Biochemist: The target is an XRE family transcriptional regulator from Gemmatimonadota, possibly just one domain of it: MQPPRRIRKLFAGDAPTDPEGVRALMEKLAREGDKAGQSDVRLIPQMREAVIERVERTSLRSVAREIGMSPSGLKKFLDGNMPYTKTIHRLRRWYLQHAAEAREELSDEAAFAALRVLVHDLPPGMQAQTVDAMLHCMEQSYTRSRRDIPAWVAEMRERYGLPPR

The starting design is a 71-residue minibinder: SSREERRAAFRYFLRLLREALGIDPEEEEEEEDEEEAEEEDYSAISAALPGPPSRELLALLRPRAGIPPSQ

Predicted structure:
Amino acid sequence: MQPPRRIRKLFAGDAPTDPEGVRALMEKLAREGDKAGQSDVRLIPQMREAVIERVERTSLRSVAREIGMSPSGLKKFLDGNMPYTKTIHRLRRWYLQHAAEAREELSDEAAFAALRVLVHDLPPGMQAQTVDAMLHCMEQSYTRSRRDIPAWVAEMRERYGLPPR
Amino acid sequence: SSREERRAAFRYFLRLLREALGIDPEEEEEEEDEEEAEEEDYSAISAALPGPPSRELLALLRPRAGIPPSQ
């Protein structure tokens, strides 16, 4: 007897794990105008690496509990399978929490994900304006600290279609 | 879940700001109560900002206590 079909497979377990397949997925998301999906797919390698490092220090079962996944589901993710959208949101939450506490180098994709999450509840017209204000705050902070503005800030402006200030 | 994700994103944005401002995370002692630690992080970063934040940024930087204290 086959198990019952679950929800629609936007990022099903037969999703691509190879570079060409991932590129095709990204093109599909771009054609659909799904910028949130594109961002999440770009974040997946960093999330996978972070989960691997945490599992090595603790256990698969413990990390699955932290994320809110079954251990088998987490193992499939670590083996390269693309998670469902709901699972991506759980991984992203877990990842941002751990990235905020990490002593390691900051991540461009984590920064983009955090900004997008923070403005998600705003009307679409306000989202770009709010990101502009957040990036401006970052730029002023670097300038006041007499440090060069890192490239990810300019990249973020490009992703949101925001002119340089 | 949505609240939890926004809290995680907020903490990461605070880390981005600390990095930009040159605040060494090791200069801040680890707190036993994470709610108080978040409030202290917000206060320290808010005080170090180069100028008054925009209204949009202020809405994002306000502390997110579960239930506001009674006035």
């Amino acid at each position: 007897m086959q198990p019952p079909r679950r929800i629609r497979k936007l990022f099903a377990g037969d999703a691509p794990t190879d570079p060409e397949g991932v590129r095709a997925l990204m093109e599909k998301l771009a054609r659909e105008g799904d910028k949130a999906g594109q961002s999440d797919v770009r974040l997946i390698p960093q999330m996978r690496e972070a989960v691997i490092e945490r599992v090595e220090r603790t256990s698969l079962r413990s990390v699955a509990r932290e994320i809110g996944m079954s251990p088998s589901g987490l193992k499939k993710f670590l083996d390269g399978n693309m998670p469902y959208t709901k699972t991506i949101h759980r991984l992203r939450r877990w990842y941002l929490q751990h990235a905020a506490e990490a002593r390691e180098e900051l991540s461009d994709e984590a920064a983009f994900a955090a900004l997008r999450v923070l403005v998600h509840d705003l009307p679409p017209g306000m989202q770009a304006q709010t990101v502009d204000a957040m990036l401006h705050c970052m730029e002023q902070s670097y300038t006041r600290s007499r440090r060069d503005i890192p490239a990810w800030v300019a990249e973020m402006r490009e992703r949101y279609g925001l002119p340089p200030r | 879940s949505s609240r939890e994700e926004r809290r995680a994103a907020f903490r990461y944005f605070l880390r981005l700001l600390r990095e930009a401002l040159g605040i060494d995370p090791e200069e801040e002692e680890e707190e036993e109560d994470e709610e108080e630690a978040e409030e202290e992080d917000y206060s320290a970063i808010s005080a170090a900002l180069p100028g008054p934040p925009s209204r949009e940024l202020l809405a994002l930087l306000r502390p997110r206590a579960g239930i506001p204290p009674s006035q």

Where do they meet?

Structural biologist: The binder's first helix lies across a largely helical target surface, with a hydrophobic center at Leu106, Ala114, Leu115, Leu118, Met134 and Met138. Charged target residues, including Arg92, Arg93, Glu101, Arg144 and Arg147, line the rim, and the binder's third helix rests near Thr130 and Cys137. All structures here are models, so every effect on binding is a prediction, not a measurement.

Biochemist: What does the replacement Ala20Phe do in the binder's first helix?

Structural biologist: It makes a much poorer predicted binder. The parent's alanine nestles against target Tyr142, with backbone hydrogen bonds to Ser145 and Arg147. The variant cannot be placed reliably, and I suspect that such a close approach leaves no room for a ring.

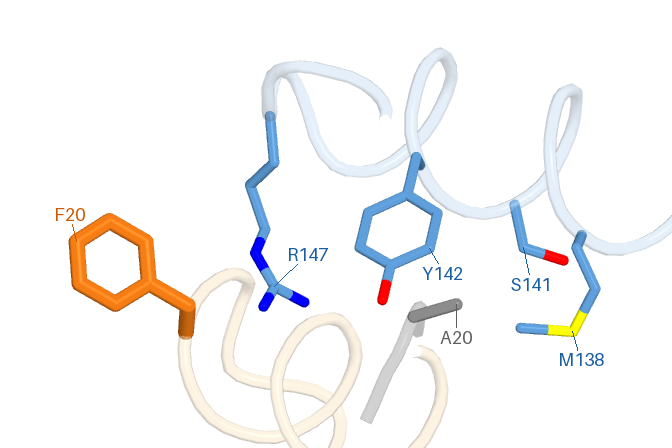
Ala20Phe overlaid on the parent's pose, with the old side chain gray, the new one orange, and target Met138, Ser141, Tyr142 and Arg147 blue. In every panel, a dashed line is a polar contact in that particular model; the description keeps to bonds found in a majority of the models.

Biochemist: And Glu4Trp, near the start of that helix?

Structural biologist: This is a far poorer predicted binder, with no dependable position on the target. Glu4 lies against target Arg93, so a bulky, neutral ring probably suits this positive rim less well than an acid.

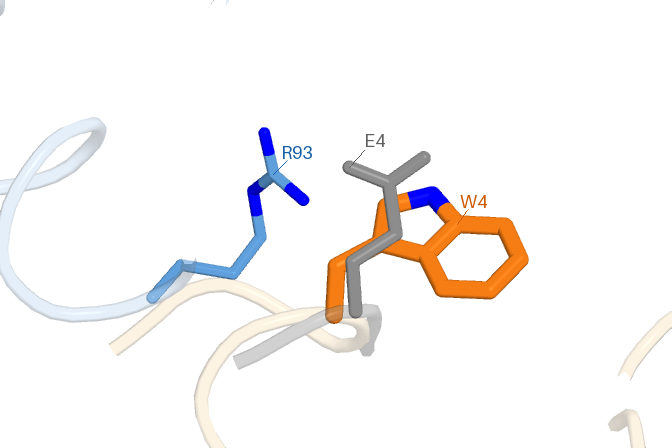
Glu4Trp beside target Arg93.

Biochemist: How does Arg11Tyr fare?

Structural biologist: It is a poorer predicted binder. Arg11 forms a salt bridge with target Glu101, which tyrosine cannot do. The variant's placement is uncertain, however, so I cannot separate the lost charge from the awkwardness of a rigid ring.

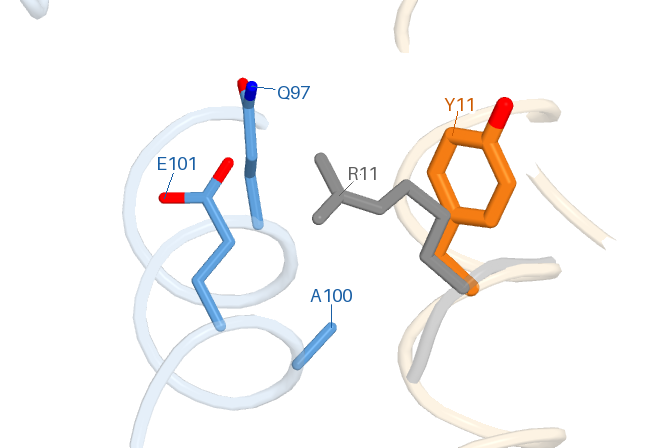
Arg11Tyr with target Gln97, Ala100 and Glu101.

Biochemist: What about Arg15Gln, a turn further along?

Structural biologist: That gives a much poorer predicted binder. Arg15 lies along target Ala100 and Leu106 and hydrogen-bonds to the backbone of Ala99, Ala102 and Glu104. No convincing complex emerges with glutamine, which may be too short to fill that role.

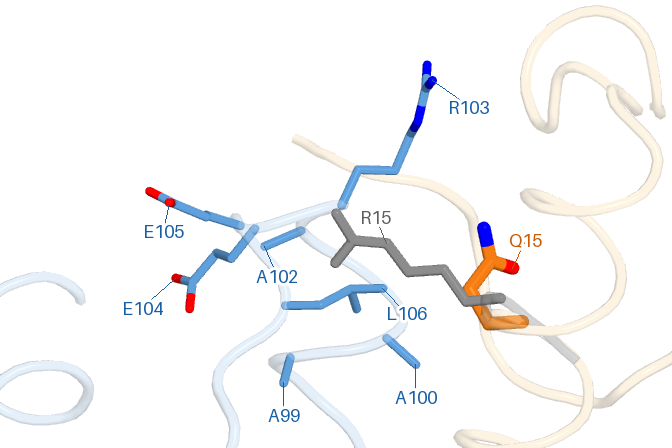
Arg15Gln with the target stretch from Ala99 to Leu106.

Biochemist: What happens with Pro50Gly, in the loop before the third helix?

Structural biologist: The variant is a poorer predicted binder, and its binding mode is unresolved. Proline rests against target Gln140 and Arg144. Glycine removes that side chain and frees the backbone, either of which could unsettle the loop.

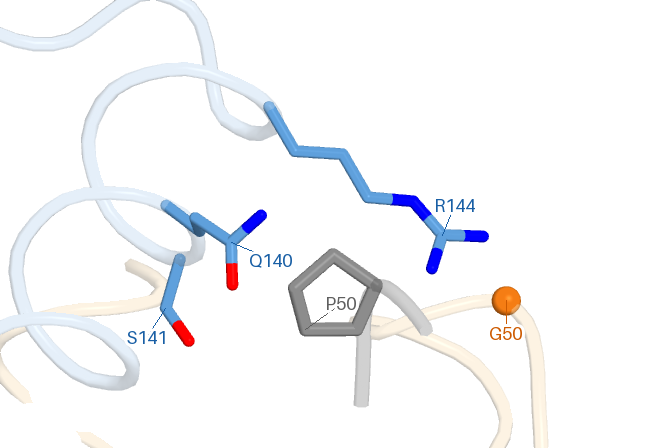
Pro50Gly overlaid on the parent's pose, near target Gln140, Ser141 and Arg144.

Biochemist: And Pro53Gln, in the third helix?

Structural biologist: It is a much better predicted binder and becomes the parent. Neither residue contacts the target consistently, so the effect looks indirect, perhaps a reseating of the helix. Binder Ser54 now meets target Cys137, Leu57 meets Ala133, and Ala20 meets Ser141. Meanwhile, binder Tyr12 leaves target Leu96, and backbone hydrogen bonds from Ala20 to Arg147 and Leu21 to Ser145 disappear.

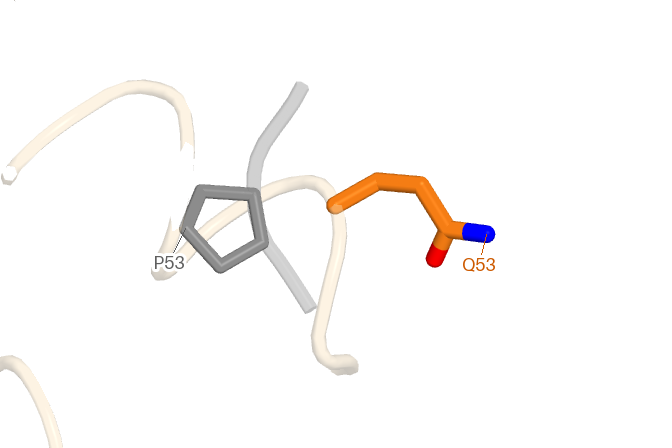
Pro53Gln, with no target residue close enough to draw.

Biochemist: What comes of Glu28Asp, in the loop after the first helix?

Structural biologist: It is about as good a predicted binder as the parent, which stays. Neither acid has a lasting target contact, so shortening the side chain presumably matters little.

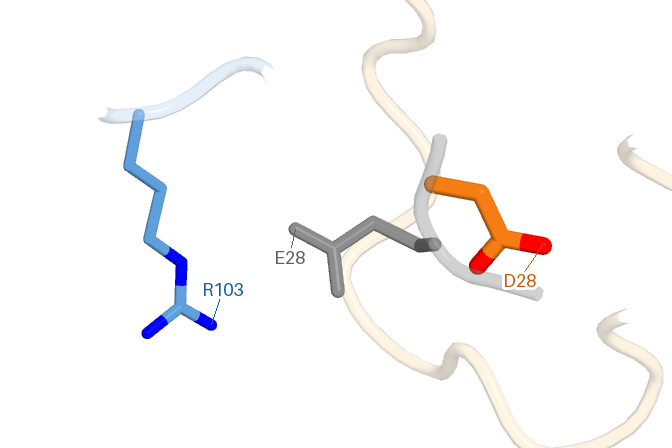
Glu28Asp with target Arg103.

Biochemist: What about Ala9Pro, Leu21Ala and Gly22Ala together?

Structural biologist: They make a far poorer predicted binder that finds no reliable placement. In the parent, Ala9 fits against target Ala114, Val117 and Leu118, Leu21 touches Ser141, and Gly22 only grazes Arg147. Proline could disrupt the first helix, but its effect cannot be separated from the other replacements.

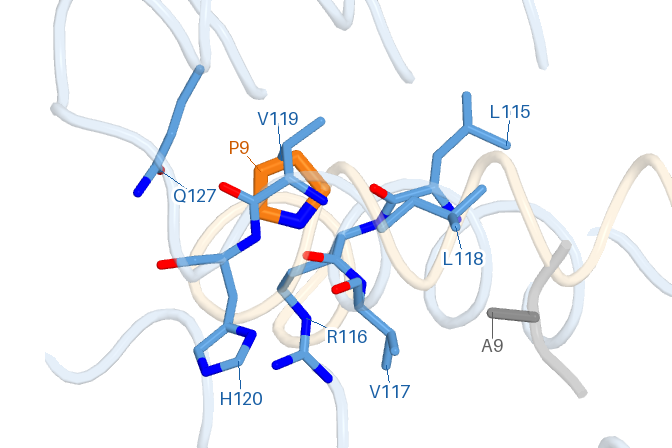
Ala9Pro overlaid on the parent's pose, near target Leu115, Val117 and Leu118.

Biochemist: And Ala9Ser with Leu21Glu and Ala65Ser?

Structural biologist: The result is a poorer predicted binder. Ser9 keeps alanine's neighbors, while position 65 stays clear of the target. Glu21 adds a hydrogen bond to target Ser141 and a salt bridge to Arg144. Binder Ala20 regains its bond to Arg147 but loses Ser141 and Ser145, and Arg11 loses its salt bridge. A hydroxyl in a hydrophobic patch may be costly, though no single replacement can be blamed.

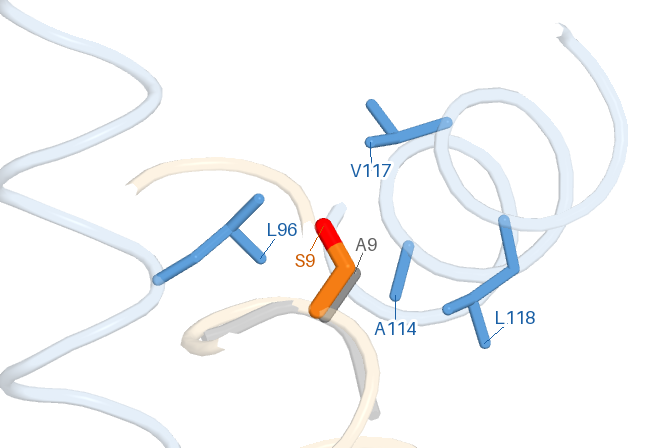
Ala9Ser with target Leu96, Ala114, Val117 and Leu118.

Biochemist: How do Phe13Met, Ala20Ser and Leu21Phe work in combination?

Structural biologist: This variant is a much poorer predicted binder, without a trustworthy arrangement on the target. The parent's Phe13 sits among target Leu115, Leu118, Met134 and Met138, a pocket that flexible methionine may fill less well. The other replacements add bulk near target Ser141 and could also contribute.

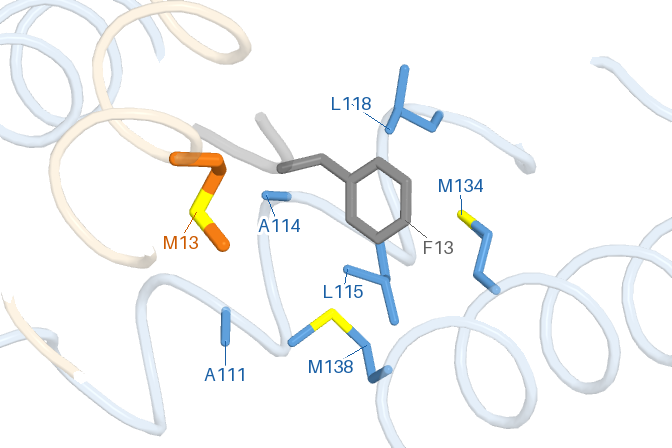
Phe13Met overlaid on the parent's pose, among target Leu115, Leu118, Met134 and Met138.

Biochemist: What does reversing a charge with Glu19Lys do?

Structural biologist: It gives a comparable predicted binder, so the parent stays. Both side chains lean on target Leu106, suggesting that charge is secondary here. Binder Ser54 loses target Cys137, and Arg64 loses the parent's contacts with Asp121 and Leu122, without evident cost.

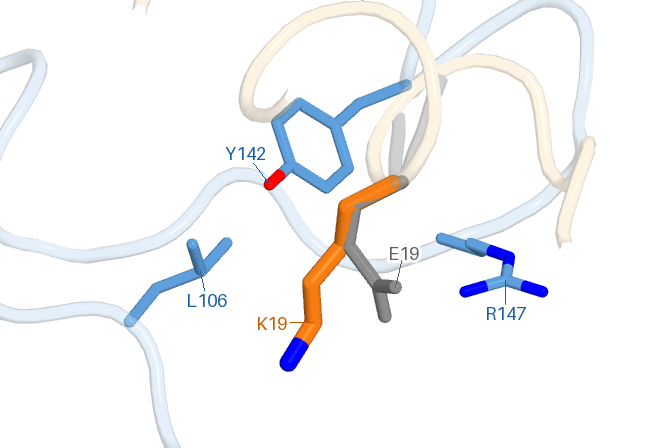
Glu19Lys with target Leu106, Tyr142 and Arg147.

Biochemist: And Arg3Leu, near the binder's amino terminus?

Structural biologist: That is a far poorer predicted binder. Neither residue holds a target contact, yet binder Pro50 leaves target Gln140, Ser54 leaves Cys137, and Arg64 loses its salt bridge to Asp121. Similar losses were harmless with Glu19Lys, so the contacts do not explain this result.

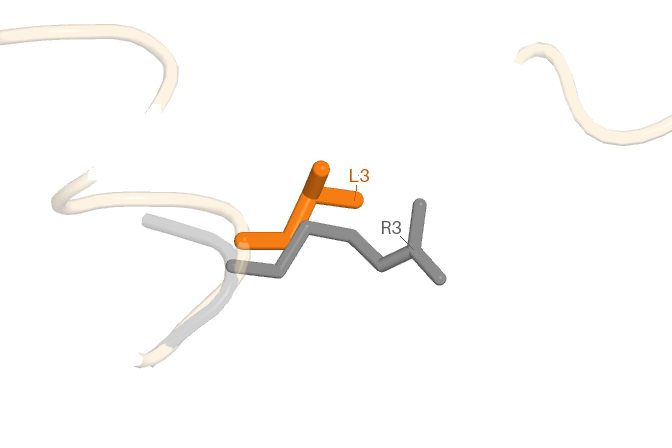
Arg3Leu, with no target residue near enough to show.

Biochemist: What about Leu21Met on its own?

Structural biologist: It yields a poorer predicted binder. Leucine sits firmly against target Ser141, whereas methionine only brushes Ser141, Ser145 and Arg147. The branched shape seems to fit this edge better than a flexible chain.

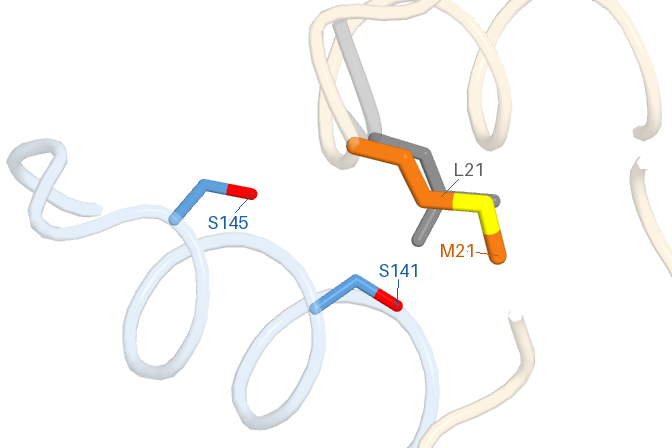
Leu21Met with target Ser141 and Ser145.

Biochemist: How does Leu49Tyr fare, in the loop before the third helix?

Structural biologist: The variant is a much poorer predicted binder. Leu49 hydrogen-bonds through its backbone to target Arg144, while tyrosine gives that up and lies against Cys137. Binder Pro50 loses target Gln140, Ser54 loses Cys137, and Arg11 loses its salt bridge, although Arg6 gains a bond to the backbone of Leu118. The ring may push the loop out of position.

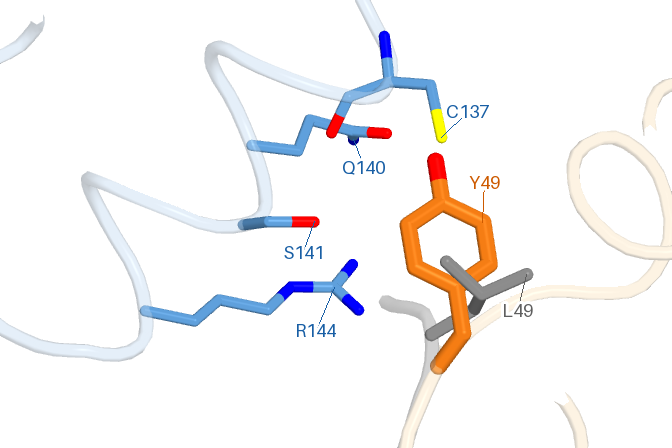
Leu49Tyr with target Cys137, Gln140, Ser141 and Arg144.

Biochemist: What about Glu19Asp, Glu40Arg and Leu60Trp together?

Structural biologist: They make a better predicted binder, and all are carried into the new parent. Asp19 keeps target Leu106 and adds a backbone hydrogen bond to Arg147. Trp60 reaches target Leu122, whereas leucine had no persistent contact in the parent. Position 40, in the second helix, remains off the interface. The new contacts plausibly help, but none can take the credit alone. Binder Arg11 loses its salt bridge to target Glu101, so that pairing appears dispensable.

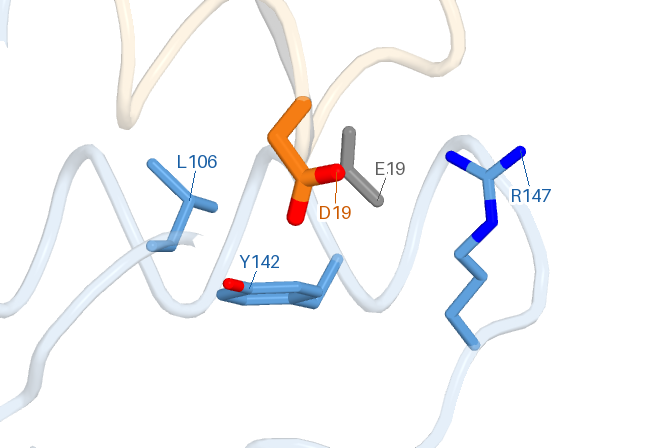
Glu19Asp with target Leu106, Tyr142 and Arg147.

Biochemist: And Arg11Met with Tyr12Asp and Leu61Ile?

Structural biologist: This is a far poorer predicted binder, and its position cannot be pinned down. The parent's Tyr12 contacts target Ala99, Ala100, Leu106, Ala110, Ala111 and Ala114 and hydrogen-bonds to the backbone of Ser107. Arg11 merely skims Ala100, and Leu61 meets Met134. Putting a small acid in tyrosine's hydrophobic pocket is the likeliest problem, though it is not isolated.

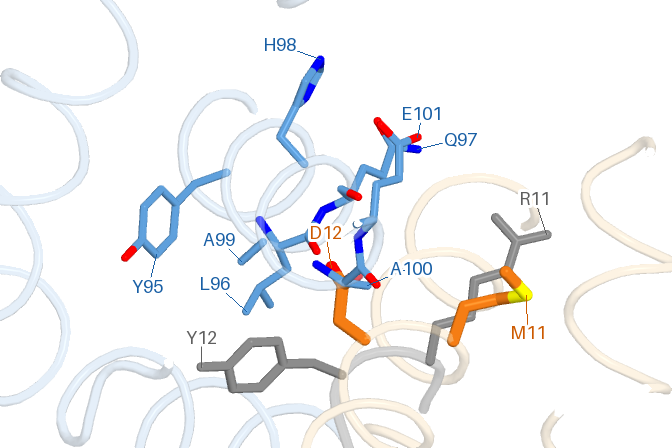
Tyr12Asp and Arg11Met overlaid on the parent's pose, near target Leu96, Ala99, Ala100 and Glu101.

Biochemist: What happens with Tyr12Trp, Arg15Met and Arg64Ser?

Structural biologist: The variant is an equally good predicted binder, more or less, and the parent stays. Trp12 occupies much of tyrosine's pocket, trading the bond to target Ser107 for one to the backbone of Leu96. Met15 keeps only Ala100, and Ser64 gives up Asp121 and Leu122. Binder Phe10 gains target Leu118, while Phe13 loses Leu115 and Ser54 loses Cys137. Gains may offset losses, but Arg15 is evidently replaceable in this setting.

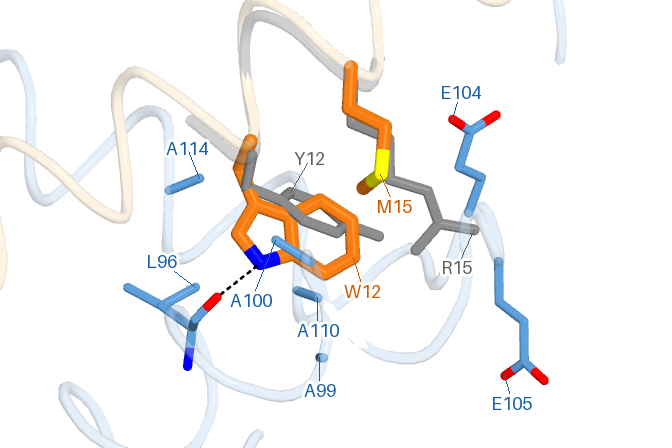
Tyr12Trp and Arg15Met with target Leu96, Ala99, Ala100, Glu104 and Ala114.

Biochemist: Which design is best overall?

Structural biologist: The one carrying Glu19Asp, Glu40Arg, Pro53Gln and Leu60Trp, a much better predicted binder than the start, with a confidently modeled interface: SSREERRAAFRYFLRLLRDALGIDPEEEEEEEDEEEAEERDYSAISAALPGPQSRELLAWLRPRAGIPPSQ

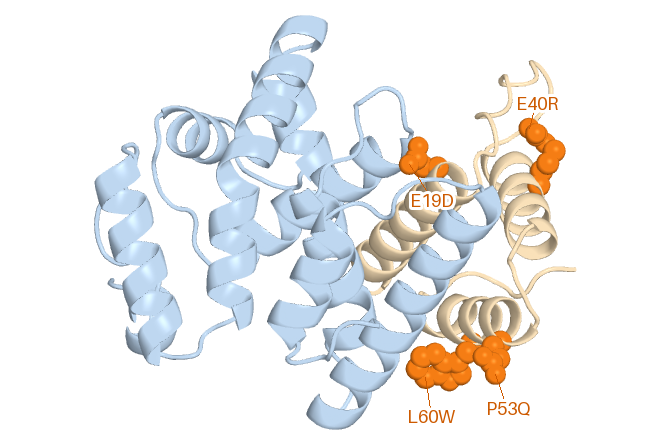
The final complex, with the target pale blue, the binder pale orange, and side chains that differ from the start as orange spheres.

Biochemist: So what does this target want from a binder?

Structural biologist: The predictions favor a helix that fills the hydrophobic center, with aromatics at binder positions 12 and 13, leucines at 16 and 17 against target Met138, and small alanines at 9 and 20. At the edges, they favor acids at binder positions 4 and 5 facing target Arg93 and Arg92, leucine at 21, and Leu49 and Pro50 holding the loop beside target Arg144 and Gln140. Binder Arg15 suits the target's backbone at Ala99 and Glu104, although methionine passes in one combination, and position 19 tolerates either charge.

In the third helix, the models favor glutamine over proline at 53, with Leu57 and Leu61 against target Met134 and Trp60 against Leu122. They disfavor large rings at binder positions 4, 11, 20 and 49, glutamine at 15 and glycine at 50, and probably proline at 9 or an acid at 12. Residues off the interface deserve care too, since replacements at 3 and 53 shift predicted binding greatly without any steady contact of their own.